# Designing a minibinder against ribosomal protein L30

The target is 50S ribosomal protein L30 from Candidatus Woesearchaeota.

Target sequence: MAKKQKAQDQQVVGEDSTLKELRQKITDNKVVLGTERVLKALREQAVERVLVARNCPDQIRNDLVHYAALVNIPIITLGLNNEELGVFCKKNFFVSVLATQ

Starting minibinder sequence: NLLAAGYTPEQIERVGERVREIQTKYASEGDEEKMMDLILNDTFEVLKEVLGVKDKDKDDFKREMKRLMKEHPDMTFLQVLLLGLENAAKYAQ

Structure prediction before any mutation:
């Protein structure tokens, strides 16, 4: 039952369409890291989506949800934690908050 | 010298735990230069506390870490840190 799409090549869970699009945005240098920079970009109406790590603190996540809703920008909680998201972004540090542009 | 004497498994484990906490503390900071300085400053305090590293070595530590991170873009911060400690122990006399 867990394998509904056995007949097709499937992306691993960490490579779904959201992560594929994020990878492209990283390559295109269309990503903003960090809560303060994401909030600034939201105010400037220069954000496509907000993405947060699975373990992003609730207070930060809730603040981002609030401000993103004011400008009708979706927020996505990724399946990656802050360490994994940092690696995905090709950084030596952990990342909890980012936005695509 | 003293770094070589401080290389017990317990000390290395403690450093790793503290470094992970430090990276999590700054994981929402988006200014990479600012974030890396904060991480390196806090990490050096851990090295002083747990391994007995001396204050006078801070600037060399930060410079060497930045150099090693550029040289090894596929390594994690902790992996680069352990490499830097190993290098420092080799030249400590």
């Amino acid at each position: 039952m867990a394998k509904k799409q056995k007949a097709q090549d499937q992306q691993v869970v960490g490579e779904d369409s959201t992560l594929k699009e994020l990878r492209q945005k990283i390559t295109d240098n269309k990503v903003v890291l960090g809560t303060e920079r994401v909030l600034k970009a939201l105010r400037e109406q220069a954000v496509e989506r907000v993405l947060v790590a699975r373990n992003c603190p609730d207070q930060i996540r809730n603040d981002l949800v609030h401000y993103a809703a004011l400008v009708n920008i979706p927020i996505i909680t990724l399946g990656l934690n802050n360490e994994e998201l940092g690696v995905f972004c090709k950084k030596n540090f952990f990342v909890s908050v980012l936005a695509t542009q | 010298n003293l770094l070589a004497a401080g290389y017990t498994p317990e000390q290395i484990e403690r450093v790793g735990e503290r470094v992970r906490e430090i990276q999590t503390k700054y994981a929402s900071e988006g200014d990479e230069e600012k974030m890396m300085d904060l991480i390196l400053n806090d990490t050096f305090e851990v090295l002083k506390e747990v391994l007995g590293v001396k204050d006078k070595d801070k600037d060399d530590f930060k410079r060497e870490m930045k150099r090693l991170m550029k040289e090894h873009p596929d390594m994690t911060f902790l992996q680069v840190l352990l490499l830097g400690l190993e290098n420092a122990a080799k030249y400590a006399q």

Every structure and every effect on binding described here was predicted by computer, and none was measured.

## Contacts with the target's Asn92, Lys91 and Arg37

The first variant was M69L. Met69, in the binder's third helix, packed against the target's Asn92. With M69L in place, predicted binding was stronger than for the starting design. Leu69 touched the same residue, so the gain did not come from a new partner. Leucine is shorter and less flexible than methionine and suits a helix well, so it may have offered Asn92 a steadier surface. This variant became the parent, the best design so far and the basis for further mutations.

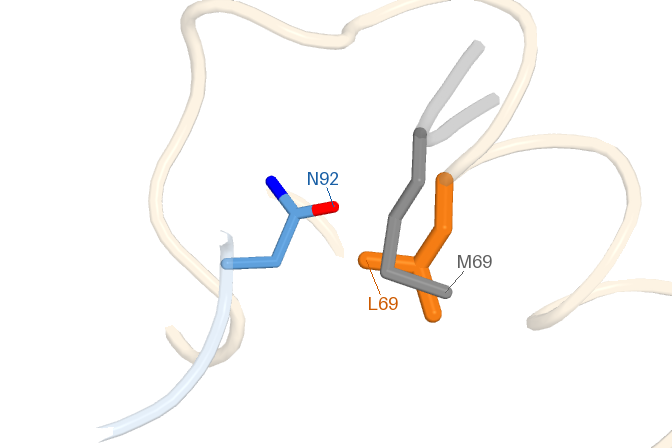
M69L beside the target's Asn92, with the old side chain in gray, the new one in orange and target residues in blue. The close-ups each come from a single predicted structure, whose polar contacts are dashed; the discussion ignores those that don't recur across predictions.

E32K changed the binder's second helix, where Glu32 packed against the target's Lys91 and Phe93 and formed a salt bridge with Lys91. The takeaway for E32K was that predicted binding deteriorated sharply. The variant could not be placed on the target with confidence, so there were no reliable new contacts to inspect. The likely cause was the charge reversal, which removed the salt bridge and pointed one lysine at another. The parent kept Glu32.

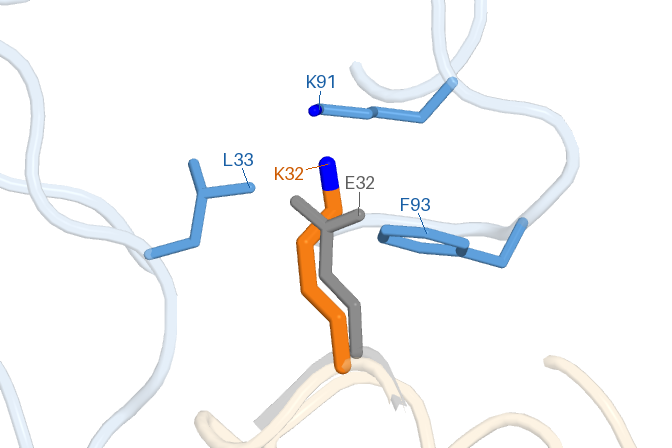
E32K overlaid on the parent's pose, with the target's Leu33, Lys91 and Phe93.

Next came Q23E+A27T+E32R+I39L. Gln23, in the binder's first helix, hydrogen bonded to the backbone of the target's Asn92 and lay against Phe94. Ala27, in the following loop, packed on the target's Phe94 and Val95 and made a backbone hydrogen bond with Ser96. Glu32 paired with the target's Lys91, and Ile39, in the second helix, only grazed Phe93. For this variant, the modelled interface bound far worse, and no dependable binding mode emerged. Arg32 again set a positive charge opposite Lys91, which makes it a plausible suspect, but the four mutations could not be judged separately. None was kept.

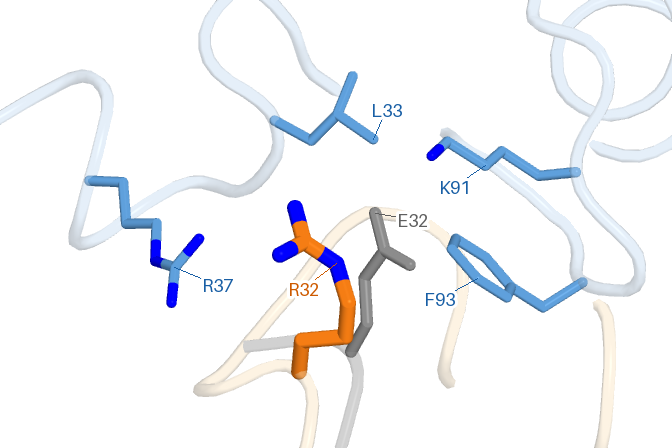
E32R overlaid on the parent's pose, with the target's Leu33, Arg37, Lys91 and Phe93.

D31Q replaced an acidic residue in the binder's first loop. Asp31 had formed a salt bridge with the target's Arg37 in the starting design, but only brushed it in the parent. As a result of D31Q, predicted affinity decreased. Gln31 touched Arg37 just as lightly, so the contacts did not explain the drop. A negative charge can attract an arginine without a close pairing, and neutral glutamine may have given up that pull. Asp31 stayed.

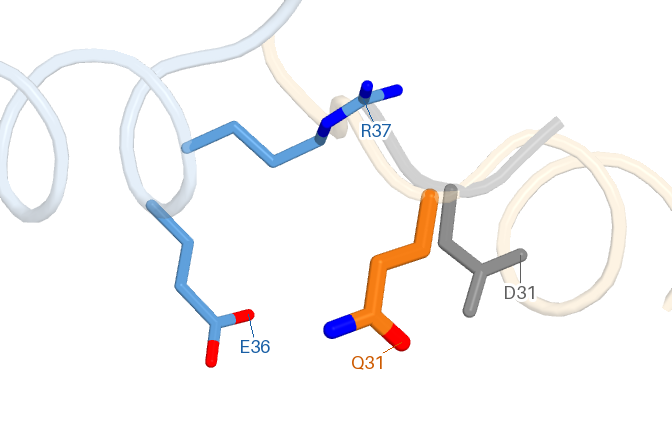
D31Q with the target's Glu36 and Arg37.

## Along the target's Asn92 to Ser96 loop

Q23Y put an aromatic ring where the binder's Gln23 reached the backbone of the target's Asn92 and rested on Phe94. When Q23Y was applied, the interaction was expected to weaken greatly. The prediction gave no trustworthy arrangement of the two proteins. A ring near Phe94 might look attractive, but tyrosine is broad and rigid, and it probably could not follow the path of the slender glutamine. The mutation was dropped.

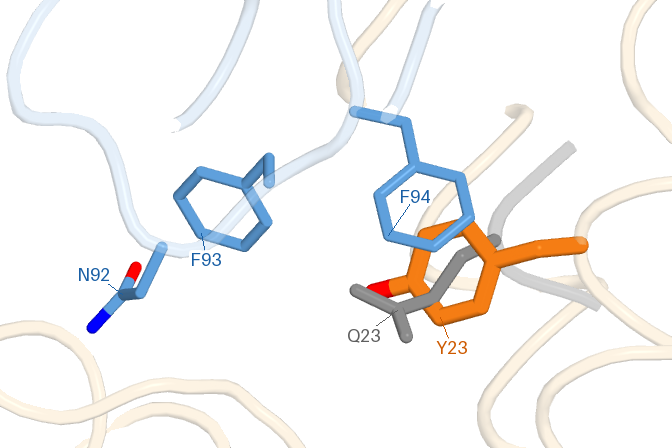
Q23Y with the target's Asn92, Phe93 and Phe94.

M75Y altered the loop between the binder's third and fourth helices, where Met75 used its backbone to hydrogen bond to the target's Asn92. Predicted affinity after M75Y was more or less maintained. Tyr75 made the same bond. Since that contact belonged to the main chain, the side chain probably had little to do with it. The parent continued with Met75.

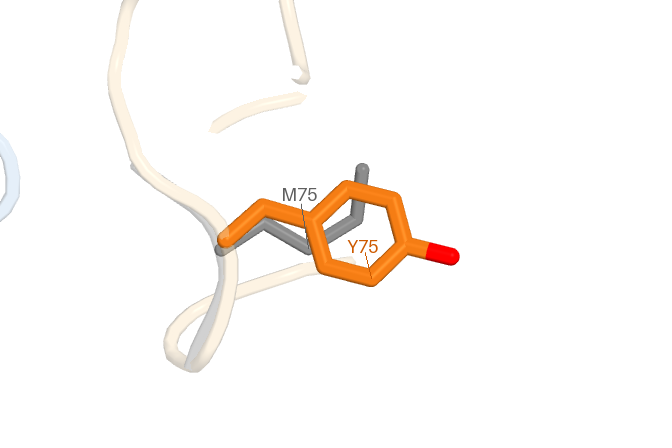
M75Y, with no target residue close enough to be drawn.

L69I swapped the binder's Leu69, which packed on the target's Asn92, for its isomer. With L69I in place, computed binding was weaker than for the parent. Ile69 still touched Asn92, but a backbone hydrogen bond between that residue and the binder's Phe77 disappeared. Unlike leucine and methionine, isoleucine branches at the beta carbon, right next to the main chain. That bulk may have nudged the helix or the neighboring loop out of position. Leu69 was retained.

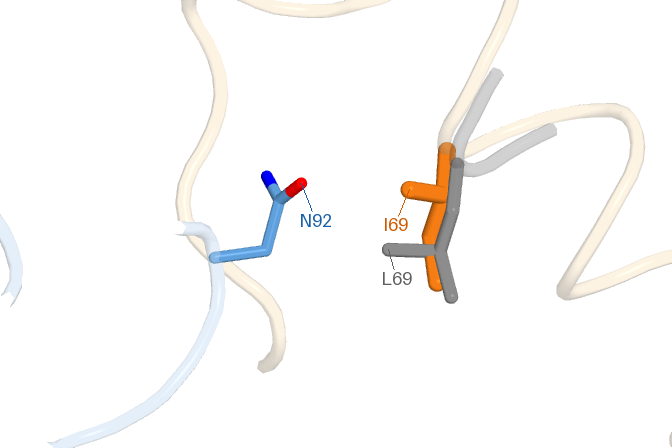
L69I beside the target's Asn92.

F77T tested the binder's Phe77 itself, the fourth-helix residue whose backbone bonded to that of the target's Asn92. The prediction for F77T was that binding deteriorated. Thr77 preserved the bond and added another to the Asn92 backbone, and the binder's Arg20 began to pack on the target's Phe94. However, the binder's Gln23 lost its own bond to Asn92. The mixed changes gave no clear explanation, though the large phenyl ring may have supported the binder's local packing in a way threonine could not. An added hydrogen bond was no guarantee of a better design, and Phe77 stayed.

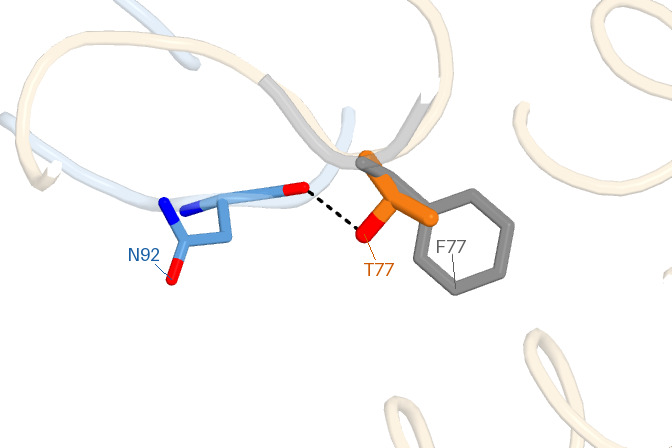
F77T beside the target's Asn92.

Q23V returned to the binder's Gln23 and its contacts with the target's Asn92 backbone and Phe94. For the Q23V variant, the interface was predicted to bind much worse. As with tyrosine, the position of the binder became uncertain. Valine is short, branched and nonpolar, so simply making the residue smaller was no remedy. Taken together, the two results suggested that this site depended on glutamine's particular reach, flexibility and polarity. Gln23 remained in the parent.

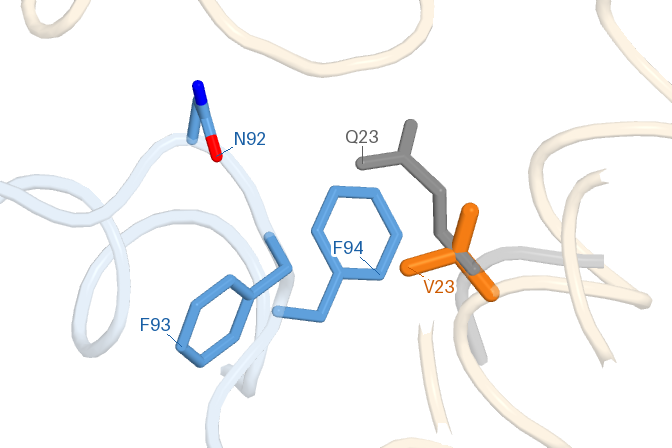
Q23V with the target's Asn92, Phe93 and Phe94.

A27F enlarged the binder's Ala27, which sat against the target's Phe94 and Val95 while its backbone paired with Ser96. As a result of A27F, modelled affinity fell steeply, and no convincing complex formed. A backbone hydrogen bond requires the two chains to come very close. Alanine's methyl group allowed that, whereas a phenyl ring probably had nowhere to go. The variant was discarded.

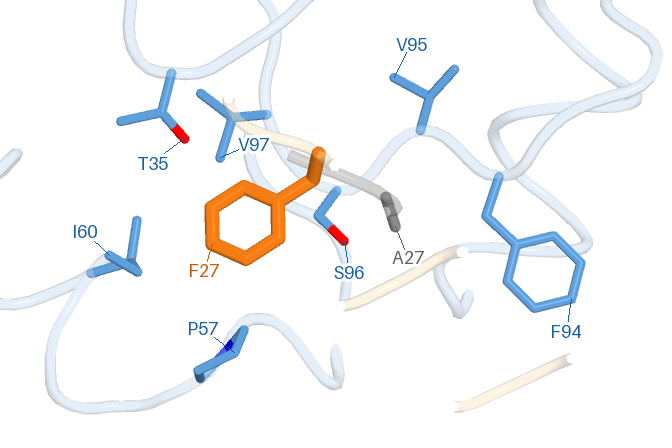
A27F overlaid on the parent's pose, with target residues including Thr35, Ile60, Phe94, Val95 and Ser96.

## The binder's first loop and the surrounding helices

E29M changed a residue in the binder's first loop that had only a glancing contact with the target's Gly34. When E29M was applied, the interaction was expected to strengthen. Met29 lightly touched both Leu33 and Gly34 of the target, and the binder's Arg20 gained packing against Phe94. Such light contacts explained little by themselves. Possibly an uncharged, hydrophobic side chain was easier to accommodate near Leu33 than a carboxylate, letting the binder settle more closely. This variant became the parent, now carrying M69L+E29M.

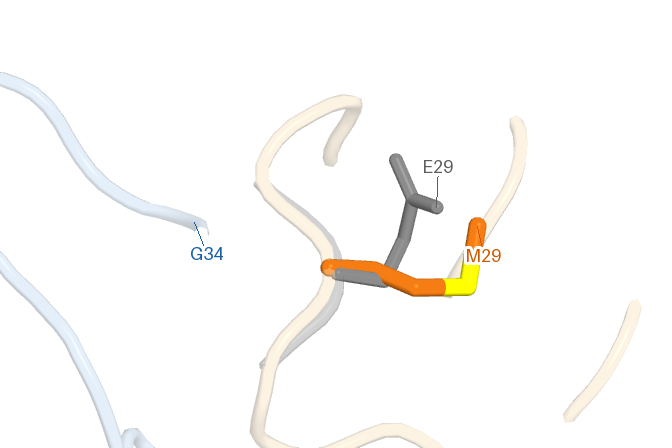
E29M beside the target's Gly34.

T24N+I39L+K66Y+G84S made one change in each of the binder's helices. Thr24 hydrogen bonded to the target's Asn82, Ile39 skimmed Phe93, and neither Lys66 nor Gly84 had a consistent contact with the target. Predicted affinity for this combination improved. Asn24 kept the bond to Asn82 and also packed against the target's Phe94, while Leu39, Tyr66 and Ser84 had no stable contact across the interface. The binder's Gln23 lost its bond to the target's Asn92 backbone, so that bond was apparently dispensable here, and Ala27 stopped touching Val95.

Asn24 offered the most visible explanation, since its flat amide can hydrogen bond while lying against a ring. The other mutations could have acted through the binder's fold, though, and none was tested alone. All four were carried into the new parent.

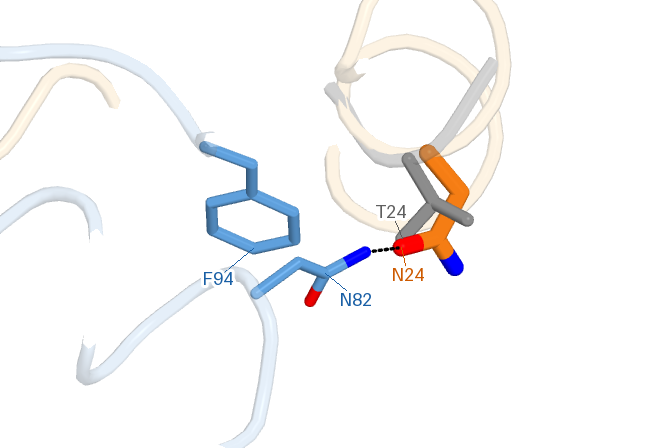
T24N with the target's Asn82 and Phe94.

M35D introduced a charge into the binder's second helix, where Met35 packed on the target's Phe93. With M35D in place, predicted binding was far weaker than for the parent. Asp35 made no lasting contact with the target. The binder's Met36 took up packing on Phe93, but Gly30 lost its backbone hydrogen bond to the target's Arg37. Aspartate is short and costly to strip of water, so it was probably a poor replacement for a long hydrophobic chain beside an aromatic ring. Met35 was kept.

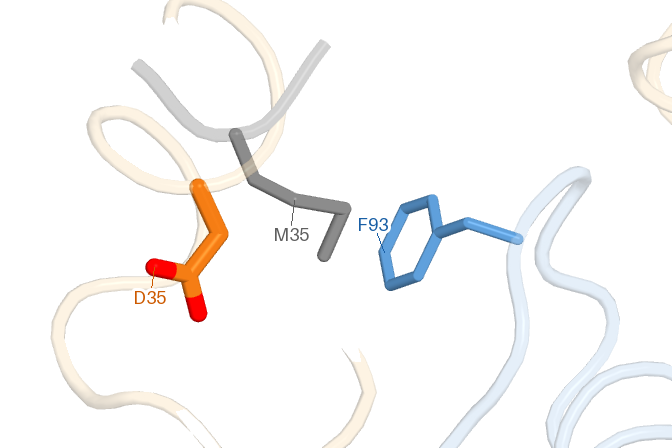
M35D beside the target's Phe93.

V15I lengthened a side chain in the binder's first helix that had no regular contact with the target. The takeaway for V15I was that computed binding held roughly steady. Ile15 did not engage the target either, and a conservative swap away from the interface presumably left the binding surface intact. The parent kept Val15.

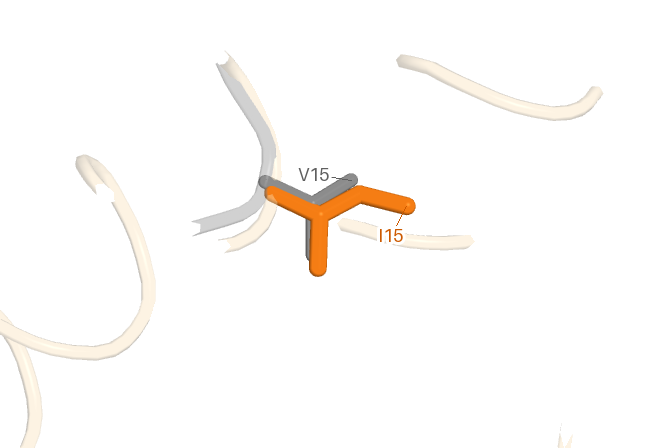
V15I, with no target residue near enough to be shown.

S28K changed the binder's Ser28, a loop residue that made a backbone hydrogen bond with the target's Thr35. For the S28K variant, the modelled interface bound far worse. The binder shifted on the target, Lys28 found no steady partner, and Arg20 came off the target's Phe94. Although the original contact used only the backbone, the side chain evidently mattered. Lysine may have been too long for this close approach, or its charge may have been unwelcome near the target's Arg37. Ser28 stayed.

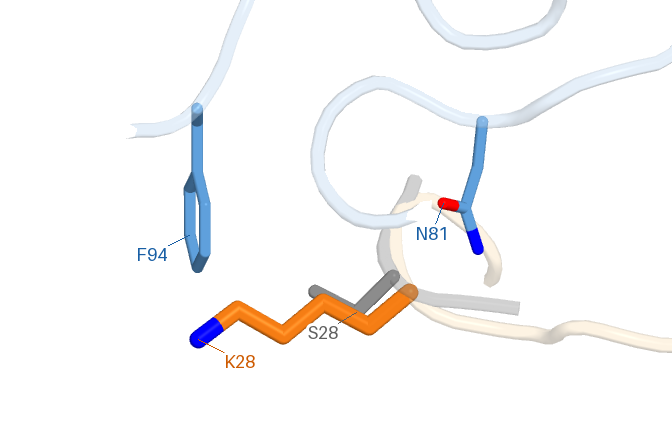
S28K with the parent overlaid on the variant's pose, showing the target's Asn81 and Phe94.

Q23R+G30I+L69F+F77N changed four of the binder's contact residues. Gln23 packed on the target's Phe94, Gly30 bonded through its backbone to Arg37, Leu69 lay against Asn92, and Phe77 paired with the Asn92 backbone. As a result of these mutations, predicted affinity dropped heavily, and the binder could not be reliably positioned. Positions 23, 69 and 77 had each proved sensitive before, and isoleucine cannot adopt many of the loop conformations open to glycine. Any of the four could have been responsible, and none was retained.

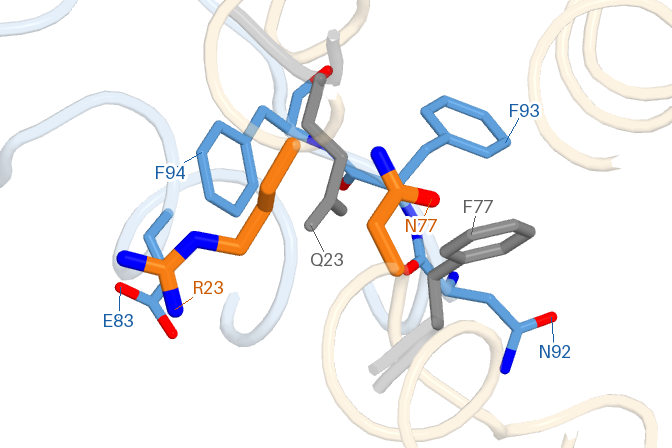
Q23R and F77N overlaid on the parent's pose, with the target's Glu83, Asn92, Phe93 and Phe94.

L69T placed a small polar side chain where the binder's Leu69 packed against the target's Asn92. When L69T was applied, the interaction was predicted to weaken. Thr69 hydrogen bonded to Asn92, and the binder's Asp31 regained its salt bridge with the target's Arg37, but Met75 lost its backbone bond to Asn92. This echoed L69I: both replacements were beta-branched, and both cost a nearby backbone bond to Asn92. Leucine's shape probably did more to organize this site than a direct polar contact could, and Leu69 was kept.

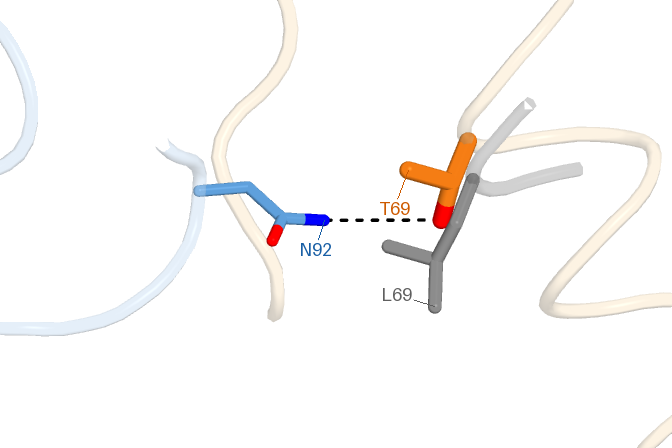
L69T beside the target's Asn92.

## The whole interface

The best design overall carried T24N+E29M+I39L+K66Y+M69L+G84S. It was predicted to bind far better than the starting design, and its interface was modelled with confidence.

Final sequence: NLLAAGYTPEQIERVGERVREIQNKYASMGDEEKMMDLLLNDTFEVLKEVLGVKDKDKDDFKREMYRLLKEHPDMTFLQVLLLSLENAAKYAQ

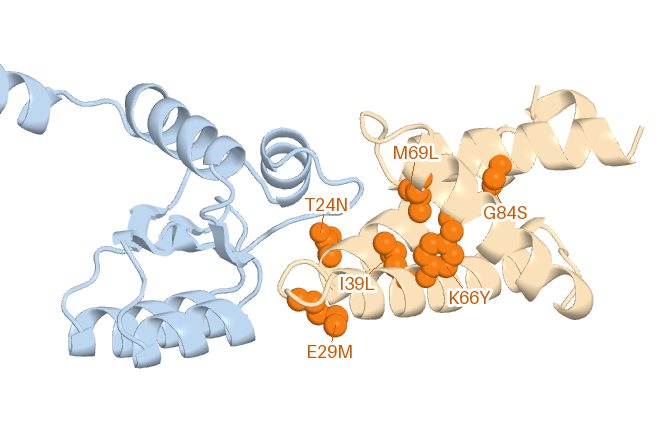
The final complex, with the target in pale blue, the binder in pale orange and the side chains that differ from the start as orange spheres.

The predictions favored a binder that wrapped the target's loop from Lys91 to Ser96. The target's Phe94 was covered by the binder's Arg20, Gln23, Asn24 and Ala27, with Arg20 also forming a salt bridge to the target's Glu83 and Asn24 bonding to Asn82. The target's Lys91 and Phe93 were best served by an acidic residue at binder position 32 and a long hydrophobic one at 35. Around the target's Asn92, the preferred arrangement was leucine at binder position 69, supported by backbone bonds from positions 75 and 77. Position 75 tolerated tyrosine, while 77 did better with phenylalanine than threonine.

In the binder's first loop, the predictions favored small residues at 27 and 28, whose backbones paired with the target's Ser96 and Thr35. Methionine was preferred to glutamate at 29, and aspartate to glutamine at 31. Gly30, never changed alone, supplied a backbone bond to the target's Arg37.

The predictions argued against a positive charge at binder position 32, aspartate at 35, bulky side chains at 27 or 28, beta-branching at 69, and any of the tested replacements for Gln23. They also favored preserving the close fit over adding side-chain hydrogen bonds to the target's Asn92, since both threonine variants gained such a bond and were still predicted to bind less well.